The binder covered a surface of a Leptospira polyketide cyclase, possibly one domain of the protein, made up of a helix, nearby loops and short stretches of strand. Nonpolar side chains lay there among charged and polar ones.

Target sequence: MKKFVVLTLAILSLFNCGNSAQEEKNKKLVLDFYKMALVDHKHREAADLYLSEDYKQHNPTVATGKEAFKEAFDGLFKVMPDASIEIKRALVDGNMVVVHSHLKLDKTSRGFAVVDIFRVEKDKVVEHWDVIQEIPENPKNENTMF

Starting binder, a 67-residue miniprotein: SSSSKMSGAFVREILRLIQASSGRPPSPEEKDLFKRIKELAANDDLDEDESEEVVELLQELAELAKQ

This is the structural model for those sequences.
Amino acid sequence: MKKFVVLTLAILSLFNCGNSAQEEKNKKLVLDFYKMALVDHKHREAADLYLSEDYKQHNPTVATGKEAFKEAFDGLFKVMPDASIEIKRALVDGNMVVVHSHLKLDKTSRGFAVVDIFRVEKDKVVEHWDVIQEIPENPKNENTMF
Amino acid sequence: SSSSKMSGAFVREILRLIQASSGRPPSPEEKDLFKRIKELAANDDLDEDESEEVVELLQELAELAKQ
Repeated sequence: MKKFVVLTLAILSLFNCGNSAQEEKNKKLVLDFYKMALVDHKHREAADLYLSEDYKQHNPTVATGKEAFKEAFDGLFKVMPDASIEIKRALVDGNMVVVHSHLKLDKTSRGFAVVDIFRVEKDKVVEHWDVIQEIPENPKNENTMF
Repeated sequence: SSSSKMSGAFVREILRLIQASSGRPPSPEEKDLFKRIKELAANDDLDEDESEEVVELLQELAELAKQ
């Protein structure tokens, strides 16, 4: 009984260490994708490098798929060539990565607080959700949305 | 692949983001642009000419909204 319990705990420890290392890889993968696509405006290249072919989209304004992602950001960056995004923080839990960022439509806008959620499988970004909240002109506190 | 076509749903989302960035009521010119853009984006399958027109209208609207 004691030897079985020690072996079981050792296996769980090794599994837990592997999860932490994989989590850091998942976070890095998503941040590299996010930076290339959205910060550097290289969205078509980033899609080819990082997205799965069937990239599942939960934003109701964009269709599922790698090509739909490419076309959406073709349009956005054509309309808003000075759109910028600043990553504020990222969190990881297993294969889910959350990115909190400041989107500005141009250099003069207050912009939006954005939360993007990504799922990673087999070193590809395979699924996406987001929420976008406008930054008000007259907030009730001085802490910002970041 | 030769040109990007915009979906009507995404056009309406960009329009909503531009509107949310404004702190004032829209001008008569902005209202006319909103109406025309919404007409073009009523269907999700914009063709190449419609996509080019809506991009130009959205660019004009974004410029006016800075004022």

Binder helix 1 lay across target T61, V62, A72, L76, M80, F112 and E134, while helix 3 ran past target K78, V79, M80 and D106. Every structure and outcome here is a prediction, with no measured affinity behind it. Each candidate was made from, and compared with, the best design so far, called the template. All mutations were in the binder.

## Candidate 1

A20N replaced a helix 1 alanine that rested against target F112 and E134. The modelled interaction got weaker. N20 kept both contacts and hydrogen-bonded to E134, but binder S4 lost its hydrogen bond to target D74. Asparagine's poor fit to helices may have outweighed the new bond.

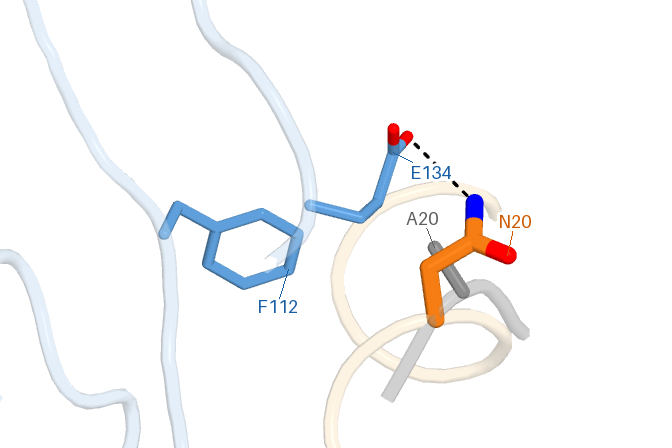
A20N beside target F112 and E134, with the old side chain gray, the new one orange and target residues blue. In every panel, a dashed line is a polar contact in that particular model; only those that persist from model to model count as bonds in the text.

## Candidate 2

K5R, E13R and K66L changed a loop lysine that grazed target E71, a helix 1 glutamate against target T61, and a helix 3 lysine against target D106. This candidate was predicted to bind far worse. R5 remained marginal, R13 added a salt bridge to target D130, and L66 touched target L105 and D106. Removing a positive charge beside D106 was a plausible cost, though no mutation was tested alone.

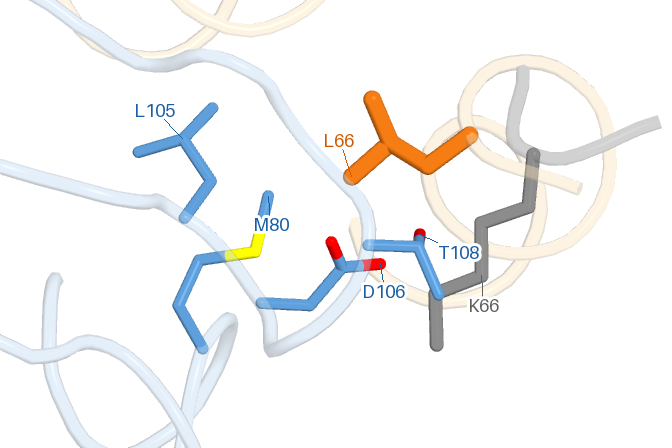
K66L with target M80, L105, D106 and T108.

## Candidate 3

A62F enlarged a helix 3 alanine that touched only target M80. It was predicted to boost binding greatly, and the candidate became the template. The ring kept M80 and reached target L105 and D106, probably covering nonpolar surface that a methyl group had left open.

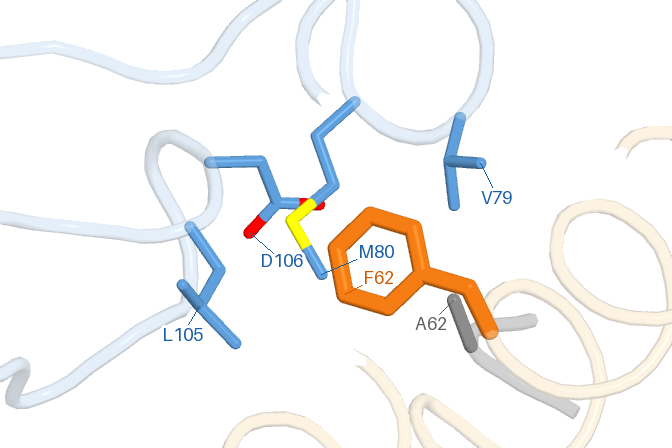
A62F with target V79, M80, L105 and D106.

## Candidate 4

S4V, S21N and K66R came together. Loop residue S4 had hydrogen-bonded to target D74, S21 in helix 1 had only brushed target L105, S109 and F112, and K66 had formed a salt bridge with target D106. The modelled interaction got stronger, and all three were carried into the template.

N21 settled against those three target residues and hydrogen-bonded to S109 and the backbone of target G111. R66 kept the salt bridge, while V4 touched D74 without a hydrogen bond. An amide can both donate and accept hydrogen bonds, which may have suited this polar loop, but the gain could not be assigned to one mutation.

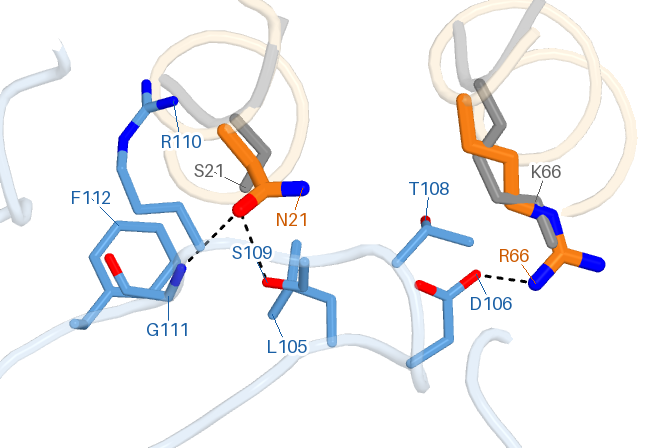
S21N and K66R with target L105, D106, S109, G111 and F112.

## Candidate 5

E13T, A20K and N21Y altered helix 1 where it met target T61, target F112 and E134, and the target loop around S109, respectively. The combination was predicted to diminish binding. T13 hydrogen-bonded to T61 and K20 paired with E134. Y21 bonded to target D106 and T108, giving up F112 and the bonds to S109 and G111. The new polar contacts may not have repaid the loss of that arrangement.

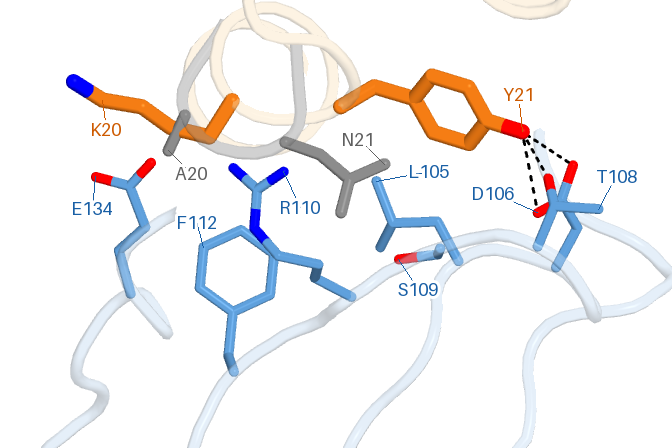
N21Y and A20K with target D106, T108, S109, F112 and E134.

## Candidate 6

E63K reversed the charge of a helix 3 residue with no lasting contact to the target. Predicted binding was essentially unchanged. The lysine found no partner either, which probably explained the indifference.

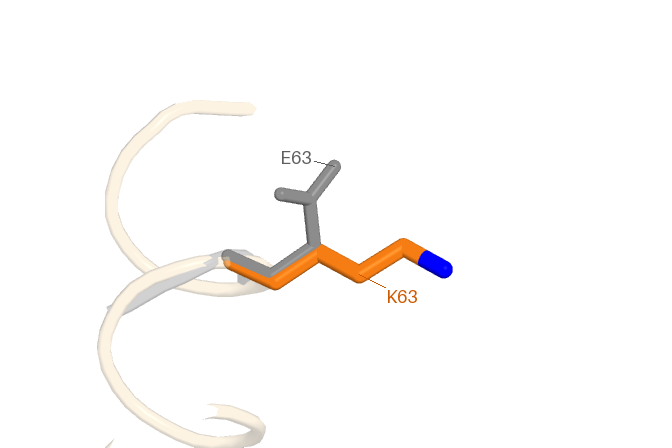
E63K, with no target residue near enough to draw.

## Candidate 7

V55F put a ring in place of a helix 3 valine that leaned on target K78. The modelled interaction became much weaker. F55 touched target V79 as well as K78, while binder L17 lost target L105. Extra bulk here may have disturbed the fit elsewhere.

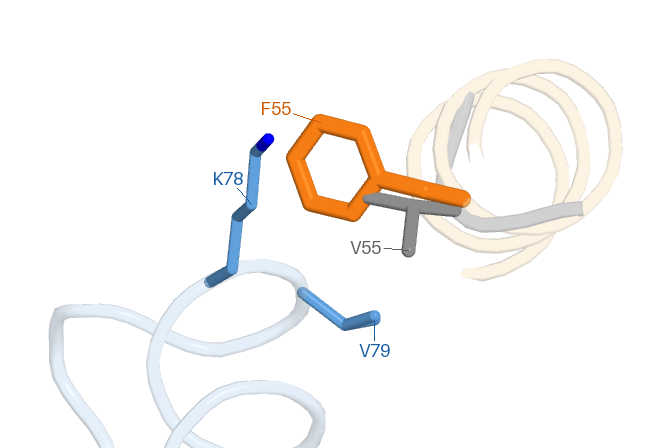
V55F beside target K78 and V79.

## Candidate 8

S2N, S7N and L17M changed two loop serines and a helix 1 leucine. S2 had bonded through its backbone to target K78, S7 had skimmed target T61, and L17 had lain against target L105 and F112. The candidate was predicted to bind about equally well, so the template stayed.

N2 and M17 preserved the old contacts, methionine presumably being long and nonpolar enough to stand in for leucine. N7 bonded to the T61 backbone, and binder A20 and N21 gained hydrogen bonds to target R110, though N21 sat less closely against target S109.

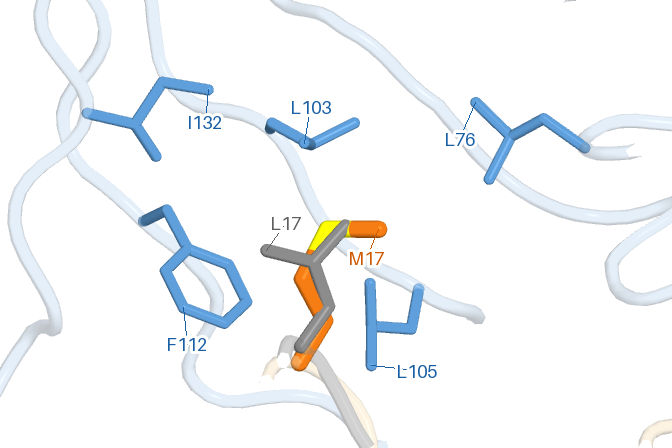
L17M with target L76, L103, L105, F112 and I132.

## Candidate 9

S7N and L17M, at the sites facing target T61 and target L105 and F112, were joined by R12M at a helix 1 position clear of the target. The modelled interaction held roughly steady. N7 again bonded to the T61 backbone and M17 kept both partners. M12 made no stable contact, so its nonpolar character probably had nothing to offer.

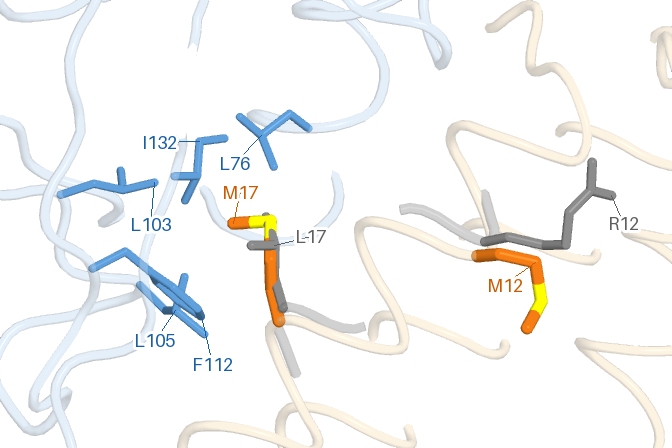
L17M and R12M, shown with target L76, L103, L105, F112 and I132.

## Candidate 10

V4R, F10Y and V55L replaced a valine against target D74, a helix 1 phenylalanine against target V62, A72 and L76, and the valine against target K78. Together they were predicted to diminish binding. Y10 added target T61 and L55 added target G75, but R4 came close to the like charge of K78, and binder S2 lost its bond to that lysine. Repulsion, a hydroxyl in a nonpolar site or bulk at 55 could each have contributed.

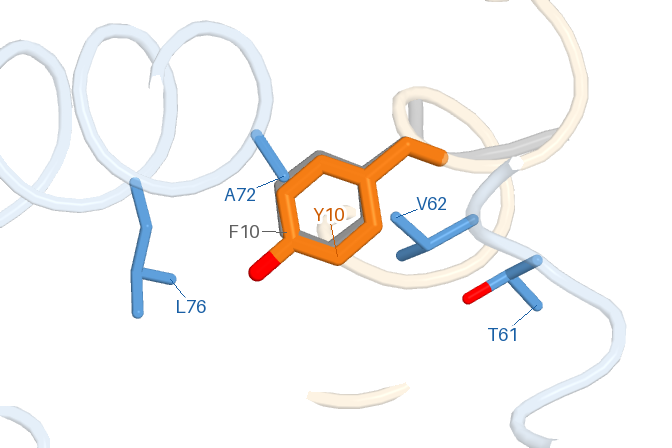
F10Y with target T61, V62, A72 and L76.

## Candidate 11

E13F exchanged the glutamate lying on target T61 for an aromatic residue. No clear change in binding was predicted. F13 kept T61 and reached target I132, suggesting that neither the acid nor the added nonpolar contact mattered much.

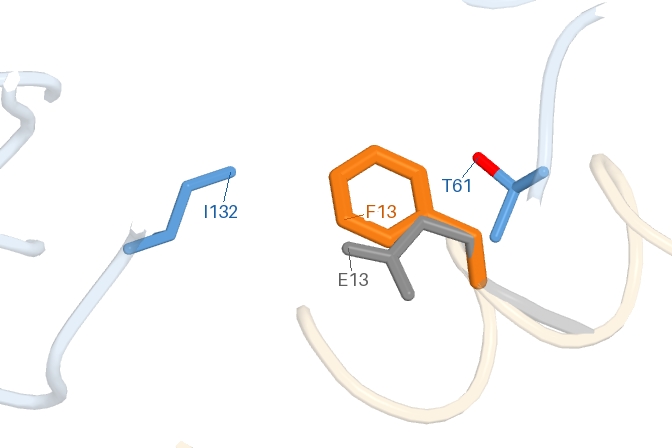
E13F with target T61 and I132.

## Candidate 12

F10Y, I18F and L58M changed three nonpolar residues: F10 against target V62, A72 and L76, I18 in helix 1 against target M80, and L58 in helix 3 against target V79. The design was predicted to bind much worse. Each replacement kept its partners, but binder L17 and N21 both lost target L105, and binder S2 lost its bond to target K78. The larger rings may have upset a close fit, although the individual effects were unresolved.

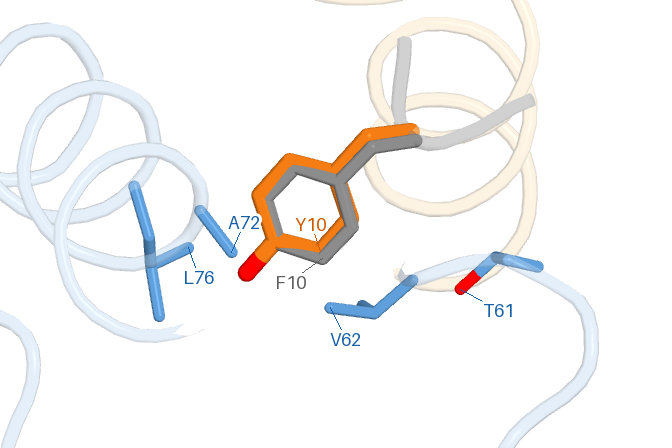
F10Y among target T61, V62, A72 and L76.

## Candidate 13

I14L swapped a helix 1 isoleucine touching target L76 for its isomer. The modelled interaction stayed about as strong. L14 also touched L76, so similar size and nonpolar character seemed sufficient.

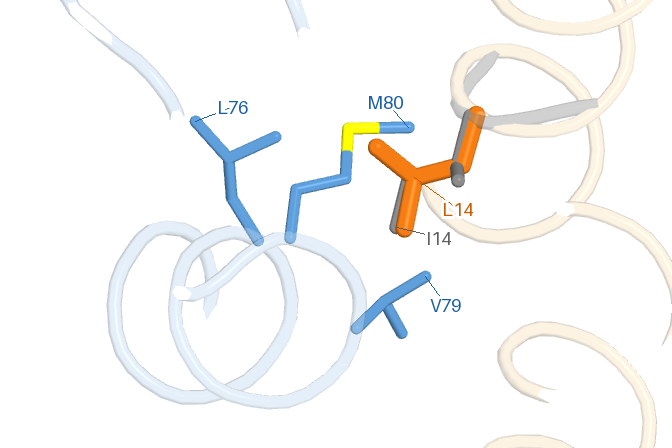
I14L with target L76, V79 and M80.

## Candidate 14

S7N was tested alone, replacing the serine that just reached target T61. It left predicted binding about level. N7 only grazed T61, without the hydrogen bond seen in candidates 8 and 9, so that bond appeared undependable.

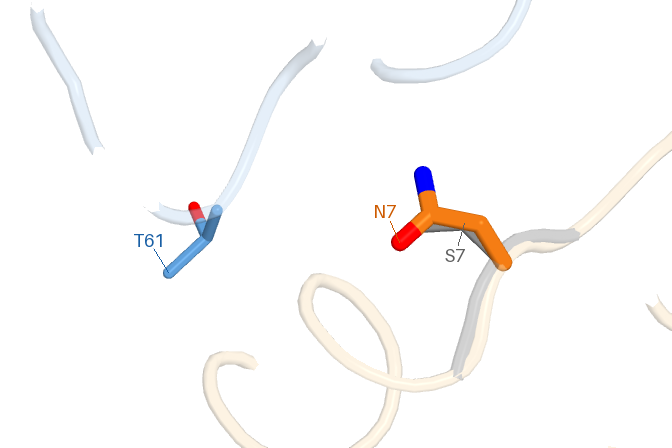
S7N beside target T61.

## Candidate 15

L17S put a small polar residue where leucine had met target L105 and F112. The modelled interaction weakened. S17 retained only F112, and binder A20 lost its own contact with that ring. Hydrogen bonds appeared from binder S7 to target T61 and from A20 to target R110, but apparently could not replace the nonpolar coverage.

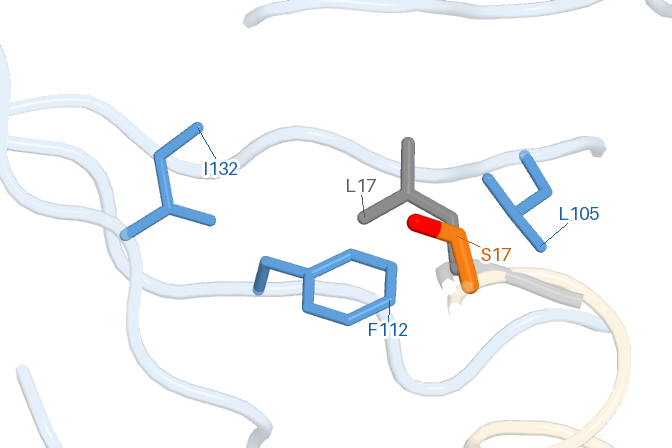
L17S with target L105, F112 and I132.

## Candidate 16

S2R, A9E and I18F replaced the serine whose backbone bonded to target K78, a helix 1 alanine against target T61, and the isoleucine against target M80. They were predicted to diminish binding sharply. All three new residues made only glancing contacts, with F18 leaving M80 for target L105. Binder F62 and R66 also lost target D106, salt bridge included. Larger side chains may have unseated the binder, but none could be singled out.

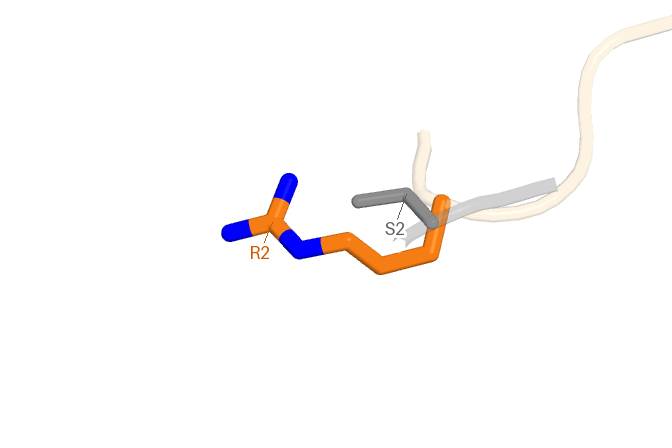
S2R, with no target residue within drawing range.

## Candidate 17

L17V shortened the leucine lying on target L105 and F112. The candidate was predicted to bind far worse. The binder moved on the target, with V17 leaving F112 to touch target M80, L105 and D106, and binder N21 losing its bond to target G111. Taken with the serine and methionine variants, this suggested that position 17 needed reach as well as nonpolar character. Valine's branching next to the backbone may have added a further cost.

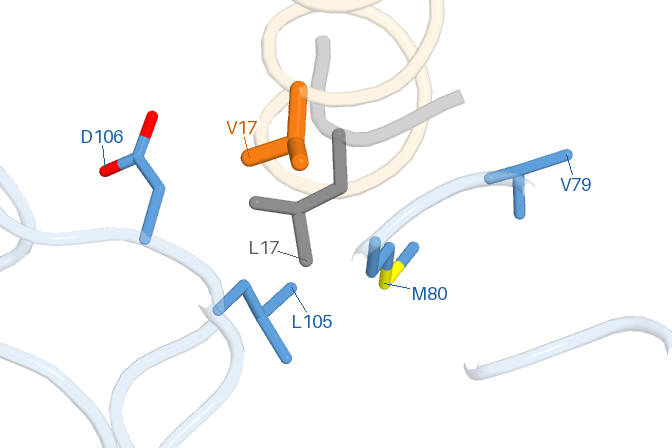
L17V with target V79, M80, L105 and D106, the old binder overlaid on the new pose.

## Candidate 18

S2N, E13F and L17M combined mutations at the residues touching target K78, target T61, and target L105 and F112. The modelled interaction was little changed. N2 kept the backbone bond, F13 added target I132, and M17 held both partners. Mutations that had appeared tolerated before seemed to bring no benefit together.

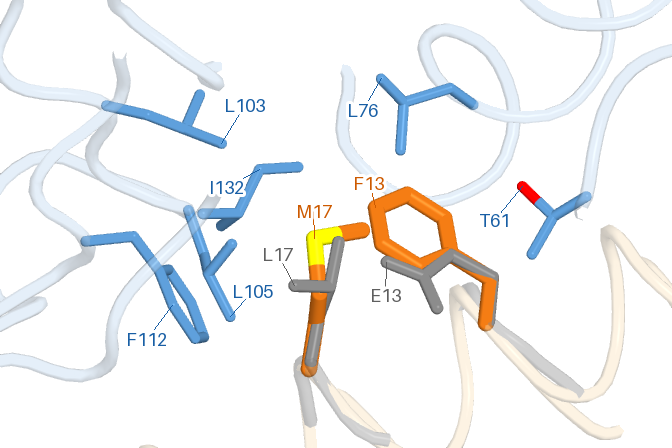
L17M and E13F with target T61, L105, F112 and I132.

## What the predictions favored

Candidate 4 was the best design overall, carrying S4V, S21N, A62F and K66R. It was predicted to bind far better than the start, with a confidently modelled interface.

Final sequence: SSSVKMSGAFVREILRLIQANSGRPPSPEEKDLFKRIKELAANDDLDEDESEEVVELLQELFELARQ

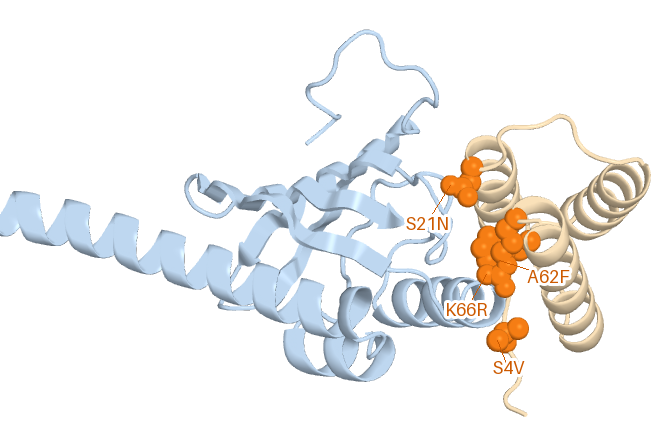
The final complex, target pale blue and binder pale orange, with side chains that differ from the start as orange spheres.

The predictions favored a closely fitted nonpolar center. Binder F62, over target M80 and L105, gave the only gain traced to a single mutation. Position 17 needed a long nonpolar side chain, leucine or methionine, on target L105 and F112, and position 14 accepted isoleucine or leucine on target L76. Binder F10, I18 and L58 completed this center. At its edge, the favored design had asparagine at 21 bonding to target S109 and G111 and a positive residue at 66 paired with target D106, though neither was tested alone.

The models argued against serine or valine at 17, phenylalanine at 55, and replacing the small alanine at 20 with asparagine. F10Y, I18F and A20K appeared only in combinations predicted to bind worse, making them suspect but unproven. Substitutions at 2, 7, 12, 13 and 63 could be tolerated but brought no clear gain, and an extra hydrogen bond or salt bridge did not by itself signal stronger predicted binding.